Nanobody variants against the hydrogenase expression/formation protein HupD

This site on HupD from Bradyrhizobium diazoefficiens poses a problem of mixed chemistry. A helix and its neighbouring strands place aliphatic side chains among acids, amides and arginines, so a binder must cover nonpolar surface while accommodating charges of both signs. All structures and binding effects described here, however plausible, are computed and not measured.

Target sequence: MPTSSQDNRILVLGIGNILWADEGFGVRAVEEFHRRYAVPDNVTILDGGTQGLYLVNYLEEADRLIVFDAIDYGLEPGRLKLVRDDEVPRFTGAKKMSLHQTGFQEVISAADLLGRCPKHLVLIGCQPLDLEDWGGPLTPPVRDQIAPSIDLACQVLAEWGVTVSRRSAPLAESERLLANDIDHANYEMRPA

Starting nanobody: EVQLVESGGGLVQPGGSLRLSCAASGFDVELYYMSWVRQAPGKGLEWIGRIDLLGNTAYNPSLESLVTISRDNSKNTLYLQMNSLRAEDTATYYCARPNPPSPLTPDPEGLDVWGQGTTVTVSS

Modelled complex:
């Protein structure tokens, strides 16, 4: 009998660029998720940053996917939207509504092209206020949605039969998720 | 500002069908577990079913063949379709949001928000 734990491999992925204000939402959400919650061995937490096509290899190893991303749905800033696998065709038209949903769509489109898309996926998207403030932090309406977006991810995991445990104290900075997209080279190469 | 408003109740003959609506305001229904419950005259609350974040439903086994829960996230509205109605289905029907957002239990330990209900009378 195949091992049931390998049949339910789950990737929790944050996408975005923390150097451009609210575009960092996805990465900030997954960082905070990792810091506050312990997950079982079948769940992988990944700061995907702006890696694009390199993420396809991680998607290939997952049966189920949760993505945090900032996406312009044309809603009020900070509003959360939950896009499910059976709703994905309706959200291919969301390009008309969002100038900044490229992270999720690029990853999924590449995975689809290569036949490597997870069977089940959920996008937890947050409507940004500001995507162009270079070096700026998350805006207040978006930052305030980090905790609610994590609560949604925990509920999705529970619906997939996975229980996560809130840590009694958040992980120390030395134990936090390392962001492979943010390095000194990228930061130092920015225009003056 | 958080509100649930049920509608679509009324008089229906045995064997008939009815679709109840629950319009939500002040929160996005897609981000919460949502439930339907009912209360027949002189009786306690009876859980009908729920819909989770992924759209999966669970129902009271005694009602499963008679009801379907759905939602329309673009209208922020929850629906209860009832078929083959019987006199014992006469009740006030409520939609509800569990408190806290329930971790998958079909038996919410409290209802944070619920509406005023809509009355269905099944009578010939």
């Amino acid at each position: 009998m195949p091992t049931s734990s390998q049949d339910n491999r789950i990737l929790v992925l944050g996408i975005g660029n923390i150097l451009w204000a609210d575009e960092g939402f996805g990465v900030r959400a997954v960082e905070e998720f990792h810091r506050r919650y312990a997950v079982p061995d079948n769940v992988t937490i990944l700061d995907g940053g702006t890696q694009g096509l390199y993420l396809v290899n991680y998607l290939e190893e997952a049966d189920r996917l949760i993505v945090f991303d900032a996406i312009d749905y044309g809603l009020e800033p900070g509003r959360l939207k939950l896009v499910r696998d059976d709703e994905v065709p309706r959200f291919t038209g969301a390009k008309k509504m969002s100038l900044h949903q490229t992270g999720f769509q690029e990853v999924i489109s590449a995975a689809d092209l290569l036949g490597r898309c997870p069977k089940h996926l959920v996008l937890i998207g947050c409507q940004p206020l500001d995507l162009e403030d270079w070096g700026g932090p998350l805006t207040p309406p978006v930052r305030d949605q980090i905790a609610p977006s994590i609560d949604l991810a925990c509920q999705v995991l529970a619906e997939w039969g996975v229980t996560v445990s809130r840590r009694s104290a958040p992980l120390a900075e030395s134990e936090r998720l390392l962001a492979n997209d943010i390095d000194h080279a990228n930061y130092e190469m920015r225009p003056a | 500002e958080v509100q649930l408003v049920e509608s679509g109740g009324g008089l229906v003959q045995p064997g008939g069908s009815l679709r109840l609506s629950c319009a939500a305001s002040g929160f996005d229904v897609e981000l919460y577990y949502m439930s339907w419950v009912r209360q027949a005259p002189g009786k306690g609350l009876e859980w009908i079913g729920r819909i989770d974040l992924l759209g999966n439903t669970a129902y009271n086994p005694s009602l499963e063949s008679l009801v379907t829960i759905s939602r329309d996230n673009s209208k922020n509205t929850l629906y209860l379709q009832m078929n083959s109605l019987r006199a014992e289905d006469t009740a006030t029907y409520y939609c509800a949001r569990p408190n806290p957002p329930s971790p998958l239990t079909p038996d919410p330990e409290g209802l944070d928000v619920w509406g005023q209900g809509t009355t269905v009378t099944v009578s010939s």

Numbering is sequential along each chain and follows no antibody scheme. Residues belong to the nanobody unless assigned to HupD.

The first candidate, V29->F in CDR1 with E109->S in CDR3, scores below the start, which remains the working design. Neither original residue contacts HupD consistently, so the contacts do not explain why the variant cannot be placed reliably.

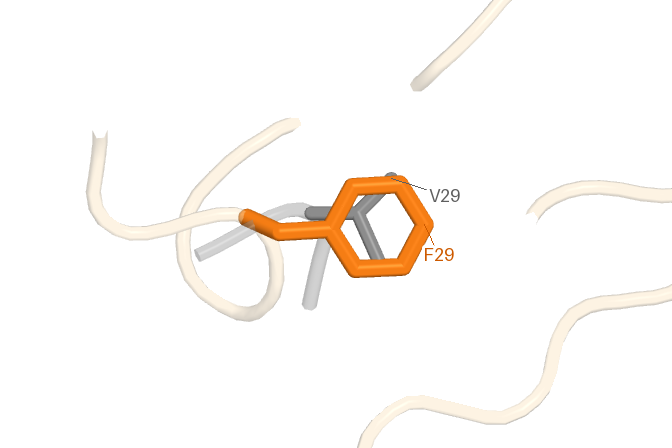
V29->F, with no target residue near enough to draw; close-ups show old side chains in gray, new ones in orange and HupD residues in blue. Each close-up shows one of several predicted models, with close polar atoms joined by dashes; the text follows the consensus of the predictions, so the two can differ.

Pairing D52->K with L53->Q in CDR2 is expected to give a weaker binder. D52 sits beside the like-charged HupD E159, while L53 rests against HupD L82, Q155 and E159. The new pose is uncertain. Losing leucine's nonpolar packing may outweigh any relief of repulsion.

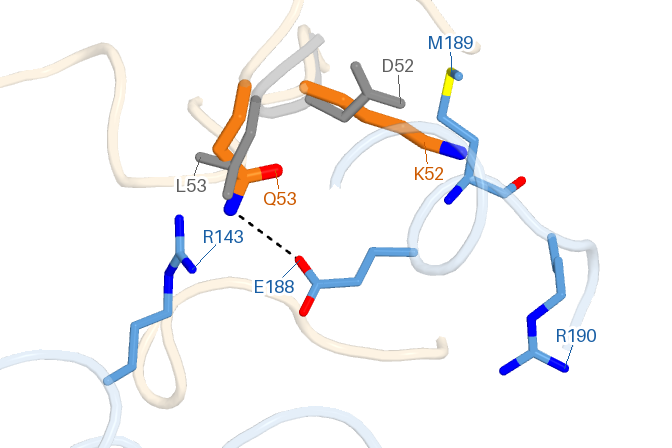
L53->Q and D52->K, with HupD R143, E188, M189 and R190.

L31->W in CDR1 scores below the working design. Leucine meets HupD L152 in an aliphatic contact, and the much larger indole, which yields no dependable pose, may not fit there.

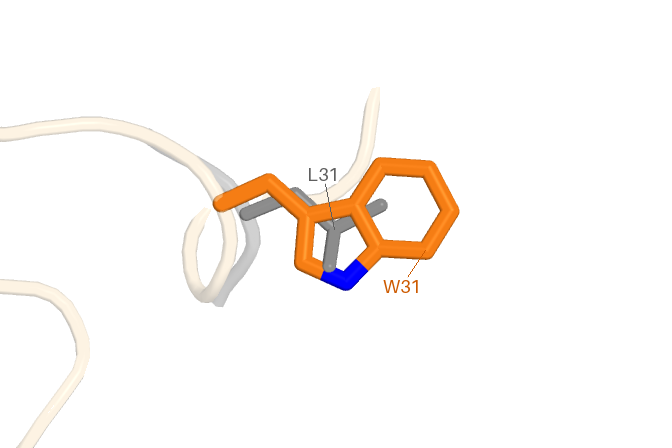
L31->W, with the old binder overlaid on the new pose.

With D52->I and L54->Q, the candidate is expected to be a weaker binder. Isoleucine removes the acid beside HupD E159, but glutamine replaces a CDR2 leucine lying against HupD R84, V156, E159 and W160. No clear binding mode emerges, and the two effects cannot be separated.

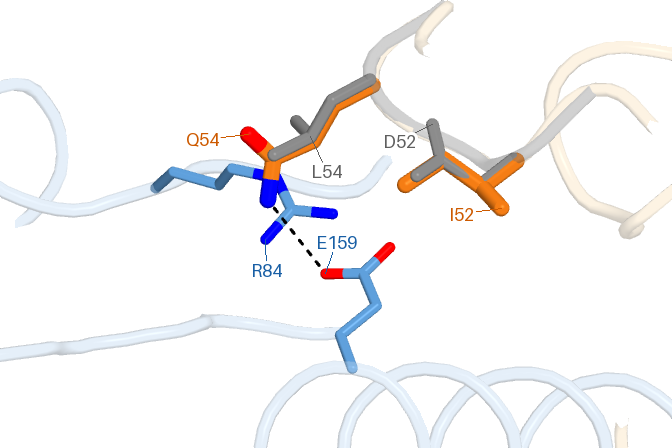
L54->Q and D52->I, with HupD R84 and E159.

E30->D in CDR1 scores above the start and becomes the working design. Glutamate forms salt bridges with HupD K81 and R84, plus hydrogen bonds involving the backbone, whereas the shorter aspartate only grazes HupD L82. These contacts do not account for the gain.

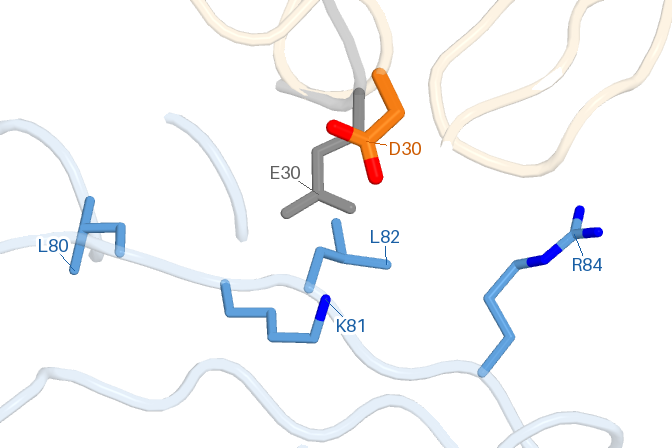
E30->D, with HupD L80, K81, L82 and R84.

L54->E alone is expected to make a far weaker binder. It puts a carboxylate where leucine covers HupD V156 and W160, next to HupD E159, and the placement becomes unreliable. In this arrangement, burying a charge beside another acid is probably costly.

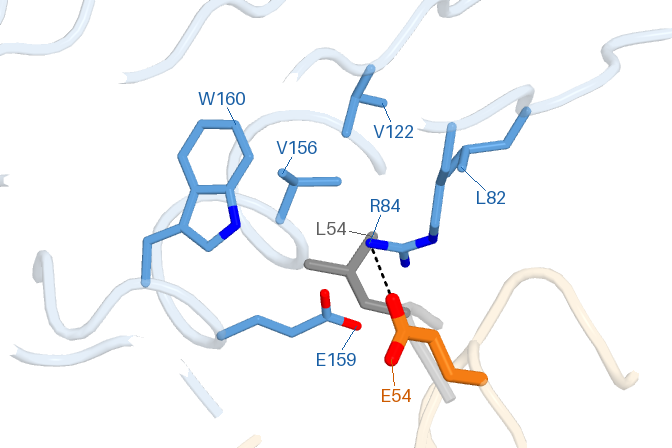
L54->E, with HupD R84, V156, E159 and W160.

The candidate carrying L53->Y scores far below the working design. Leucine fits against HupD L82, L152 and Q155, and its backbone hydrogen-bonds to HupD E159. Tyrosine leaves the pose unresolved, perhaps because its rigid ring cannot follow the same contour.

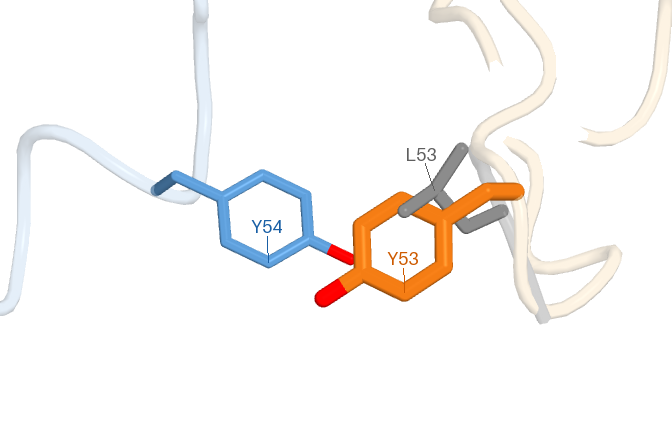
L53->Y, with HupD Y54.

Together, D52->K, P101->S and L104->D are expected to give a stronger binder, and all three are carried forward. Lysine keeps the contact with HupD E159 without the repulsion, although no salt bridge appears. In CDR3, P101 gives up a glancing contact with HupD Q155, as does L104 with HupD Y37 and R166. Charge relief, this time with L53 intact, is a plausible but unisolated cause.

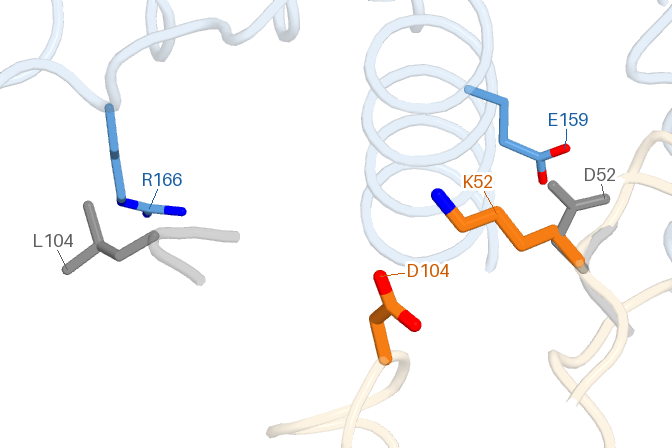
D52->K and L104->D, with HupD E159 and R166.

L53->Q with N56->R scores far below the new working design. N56 in CDR2 merely brushes HupD E159, whereas L53 lies against HupD L82 and Q155 and makes backbone hydrogen bonds to HupD R84 and E159. The variant has no trustworthy pose, and the lost leucine is the likelier reason.

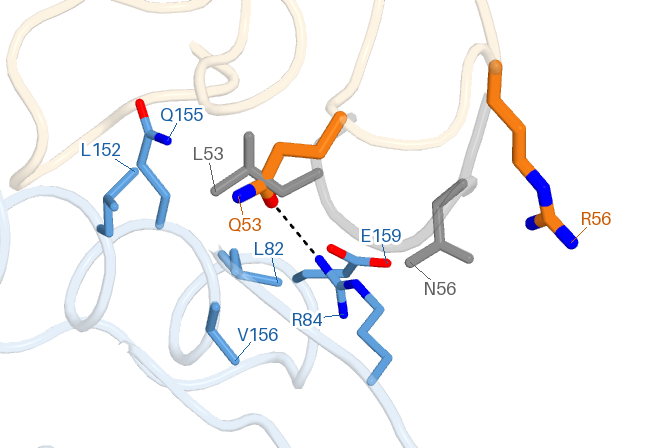
L53->Q and N56->R, with HupD L82, R84, Q155 and E159.

Combining L54->E with S101->A gives a candidate that scores above the working design and replaces it. The pose shifts: residue 54 leaves HupD V156, E159 and W160 and forms a salt bridge with HupD R84, which D30 no longer engages. K52 leaves HupD E159, while L31 gains a backbone hydrogen bond to HupD Q155 and Y32 hydrogen-bonds to HupD D151. Unlike serine, A101 lightly touches HupD C154, A158, T163 and V164. Given the earlier result for L54->E, the acid's value appears to depend on the accompanying residues and the pose they allow.

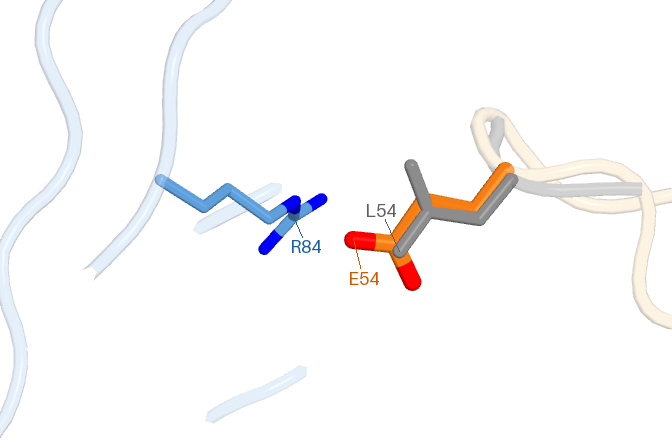
L54->E and HupD R84, with the old binder overlaid on the new pose.

D30->E and Y33->F are expected to make a slightly stronger binder, and both enter the working design. D30 has no stable partner in the shifted pose, but the longer glutamate reaches HupD R79 in a salt bridge. F33 keeps tyrosine's packing and backbone hydrogen bond with HupD Q155 and adds contact with HupD E159. Y32 also gains contact with HupD Q155, and L53 with HupD E159. Either replacement could supply the small gain.

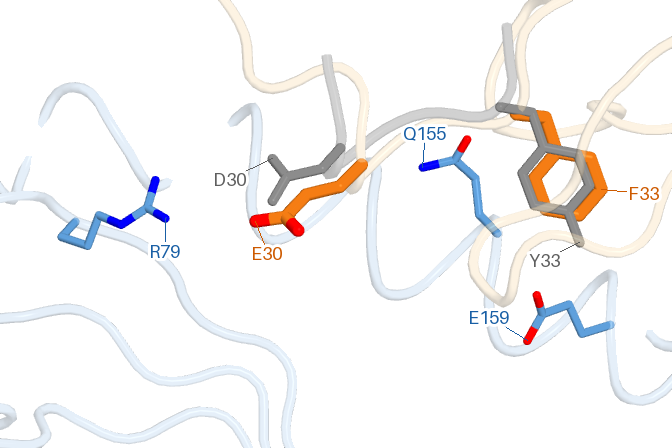
Y33->F and D30->E, with HupD R79, Q155 and E159.

D28->E in CDR1 scores about level with the working design and is not kept. A marginal contact with HupD R79 becomes a salt bridge, but L31 loses its contact with HupD L80, which may cancel the benefit.

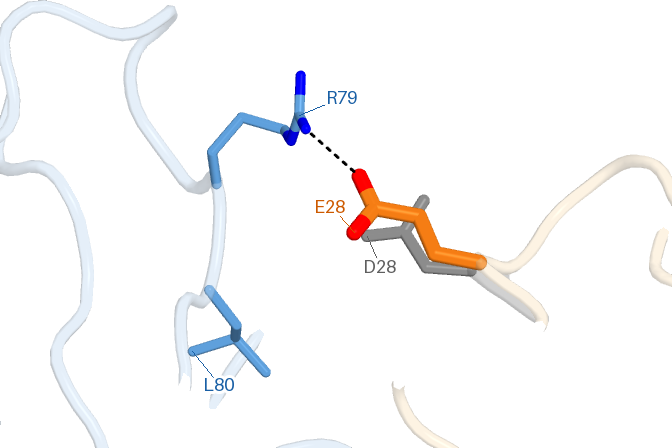
D28->E, with HupD R79 and L80.

With L53->G, the nanobody is expected to be a far weaker binder. Glycine loses leucine's packing against HupD L152, Q155 and E159, along with the backbone hydrogen bond. Y32 also parts from HupD D151 and Q155, and E54 comes near the like-charged HupD E159. New contacts of L31 with HupD L82 and Y32 with HupD L152 do not compensate, suggesting that leucine helps position its neighbours.

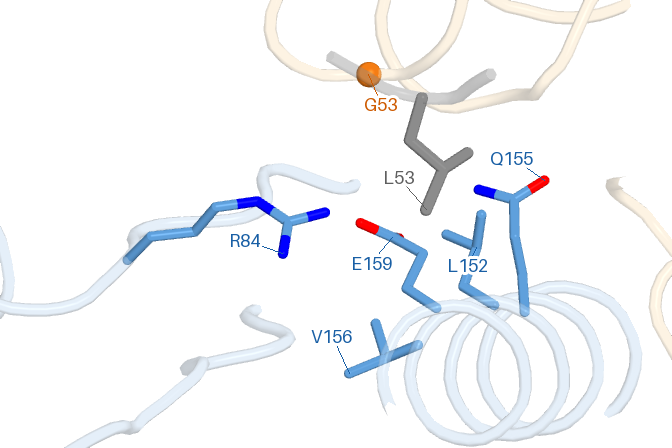
L53->G, with HupD R84, L152, Q155, V156 and E159.

The combination of E30->Q, P100->L and P103->N scores far below the working design. It removes the charge paired with HupD R79 and two CDR3 prolines, P100 against HupD D151 and Q155, and P103 against HupD Q155 and A158. No credible pose remains. Prolines may stiffen this loop usefully, but no single replacement can be blamed.

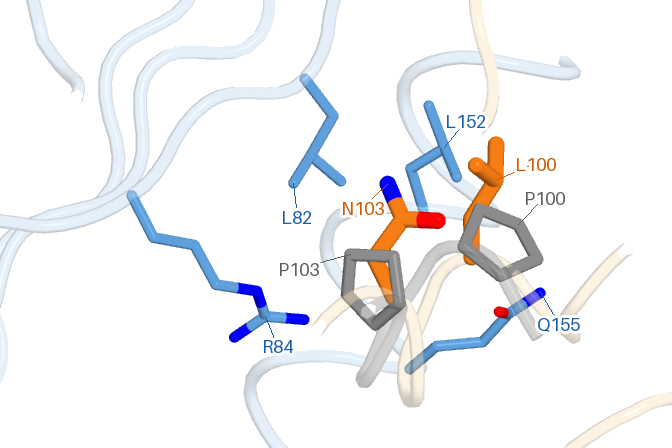
P100->L and P103->N, with HupD L82, R84, L152 and Q155.

T105->S with E109->S leaves predicted binding essentially unchanged and is not adopted. Neither CDR3 position holds a lasting contact with HupD before or after.

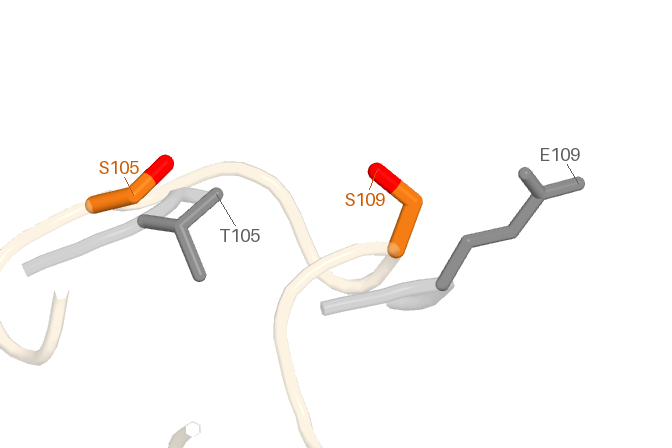
T105->S and E109->S, with no target residue near enough to draw.

D28->A, Y32->L and L53->M together are expected to yield a far weaker binder. D28 only skims HupD R79, but Y32 hydrogen-bonds to HupD D151, which a leucine side chain cannot do, and flexible methionine may fit the helix less well than L53. With the pose in doubt, these explanations are tentative.

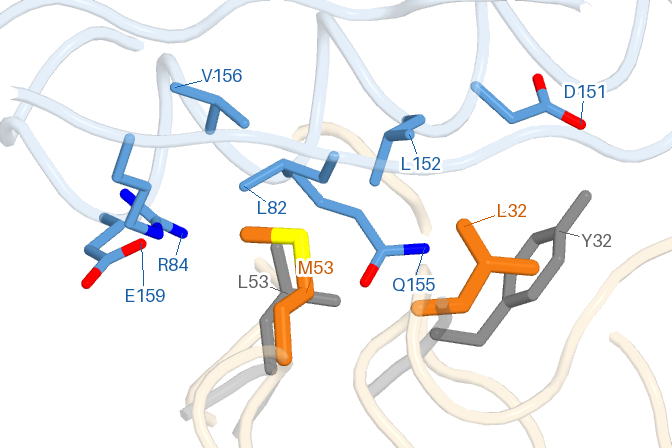
L53->M and Y32->L, with HupD D151, L152, Q155 and E159.

E54->D with A58->K scores about the same as the working design, which stands. Aspartate loses the salt bridge to HupD R84 and sits near HupD E159, perhaps offset by new packing of K52 against HupD E159 and L53 against HupD V156. Position 58 has no regular target contact in either form.

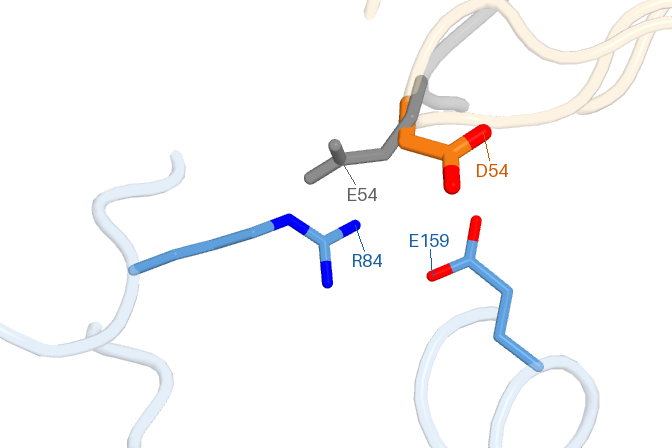
E54->D, with HupD R84 and E159.

The best design overall carries Y33->F, D52->K, L54->E, P101->A and L104->D, with position 30 back at glutamate. It scores far above the start, and its interface is predicted with confidence.

Final nanobody: EVQLVESGGGLVQPGGSLRLSCAASGFDVELYFMSWVRQAPGKGLEWIGRIKLEGNTAYNPSLESLVTISRDNSKNTLYLQMNSLRAEDTATYYCARPNPASPDTPDPEGLDVWGQGTTVTVSS

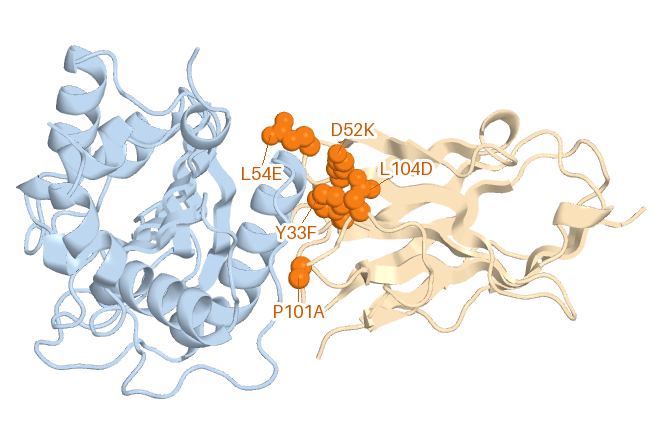
The final complex, with HupD in pale blue, the nanobody in pale orange and side chains that differ from the start as orange spheres.

The predictions favor a binder that covers the HupD helix from D151 to E159 with largely nonpolar side chains and offers acids to the adjacent arginines. Leucine at 53 is the clearest preference, since every candidate that replaces it scores lower. CDR1 contributes leucine at 31 against HupD L80 and L152, a hydrogen-bonding tyrosine at 32 facing HupD D151, and an aromatic ring at 33 over HupD Q155 and E159. Prolines at 100 and 103 complete the cover, although they are tested only jointly. E30 and E54 pair with HupD R79 and R84, but their value seems to depend on the pose, and an added salt bridge does not by itself improve predicted binding. The predictions argue against tryptophan at 31, against glycine, a bulky ring or a polar side chain at 53, and against an acid at 54 while that position faces HupD V156 and W160.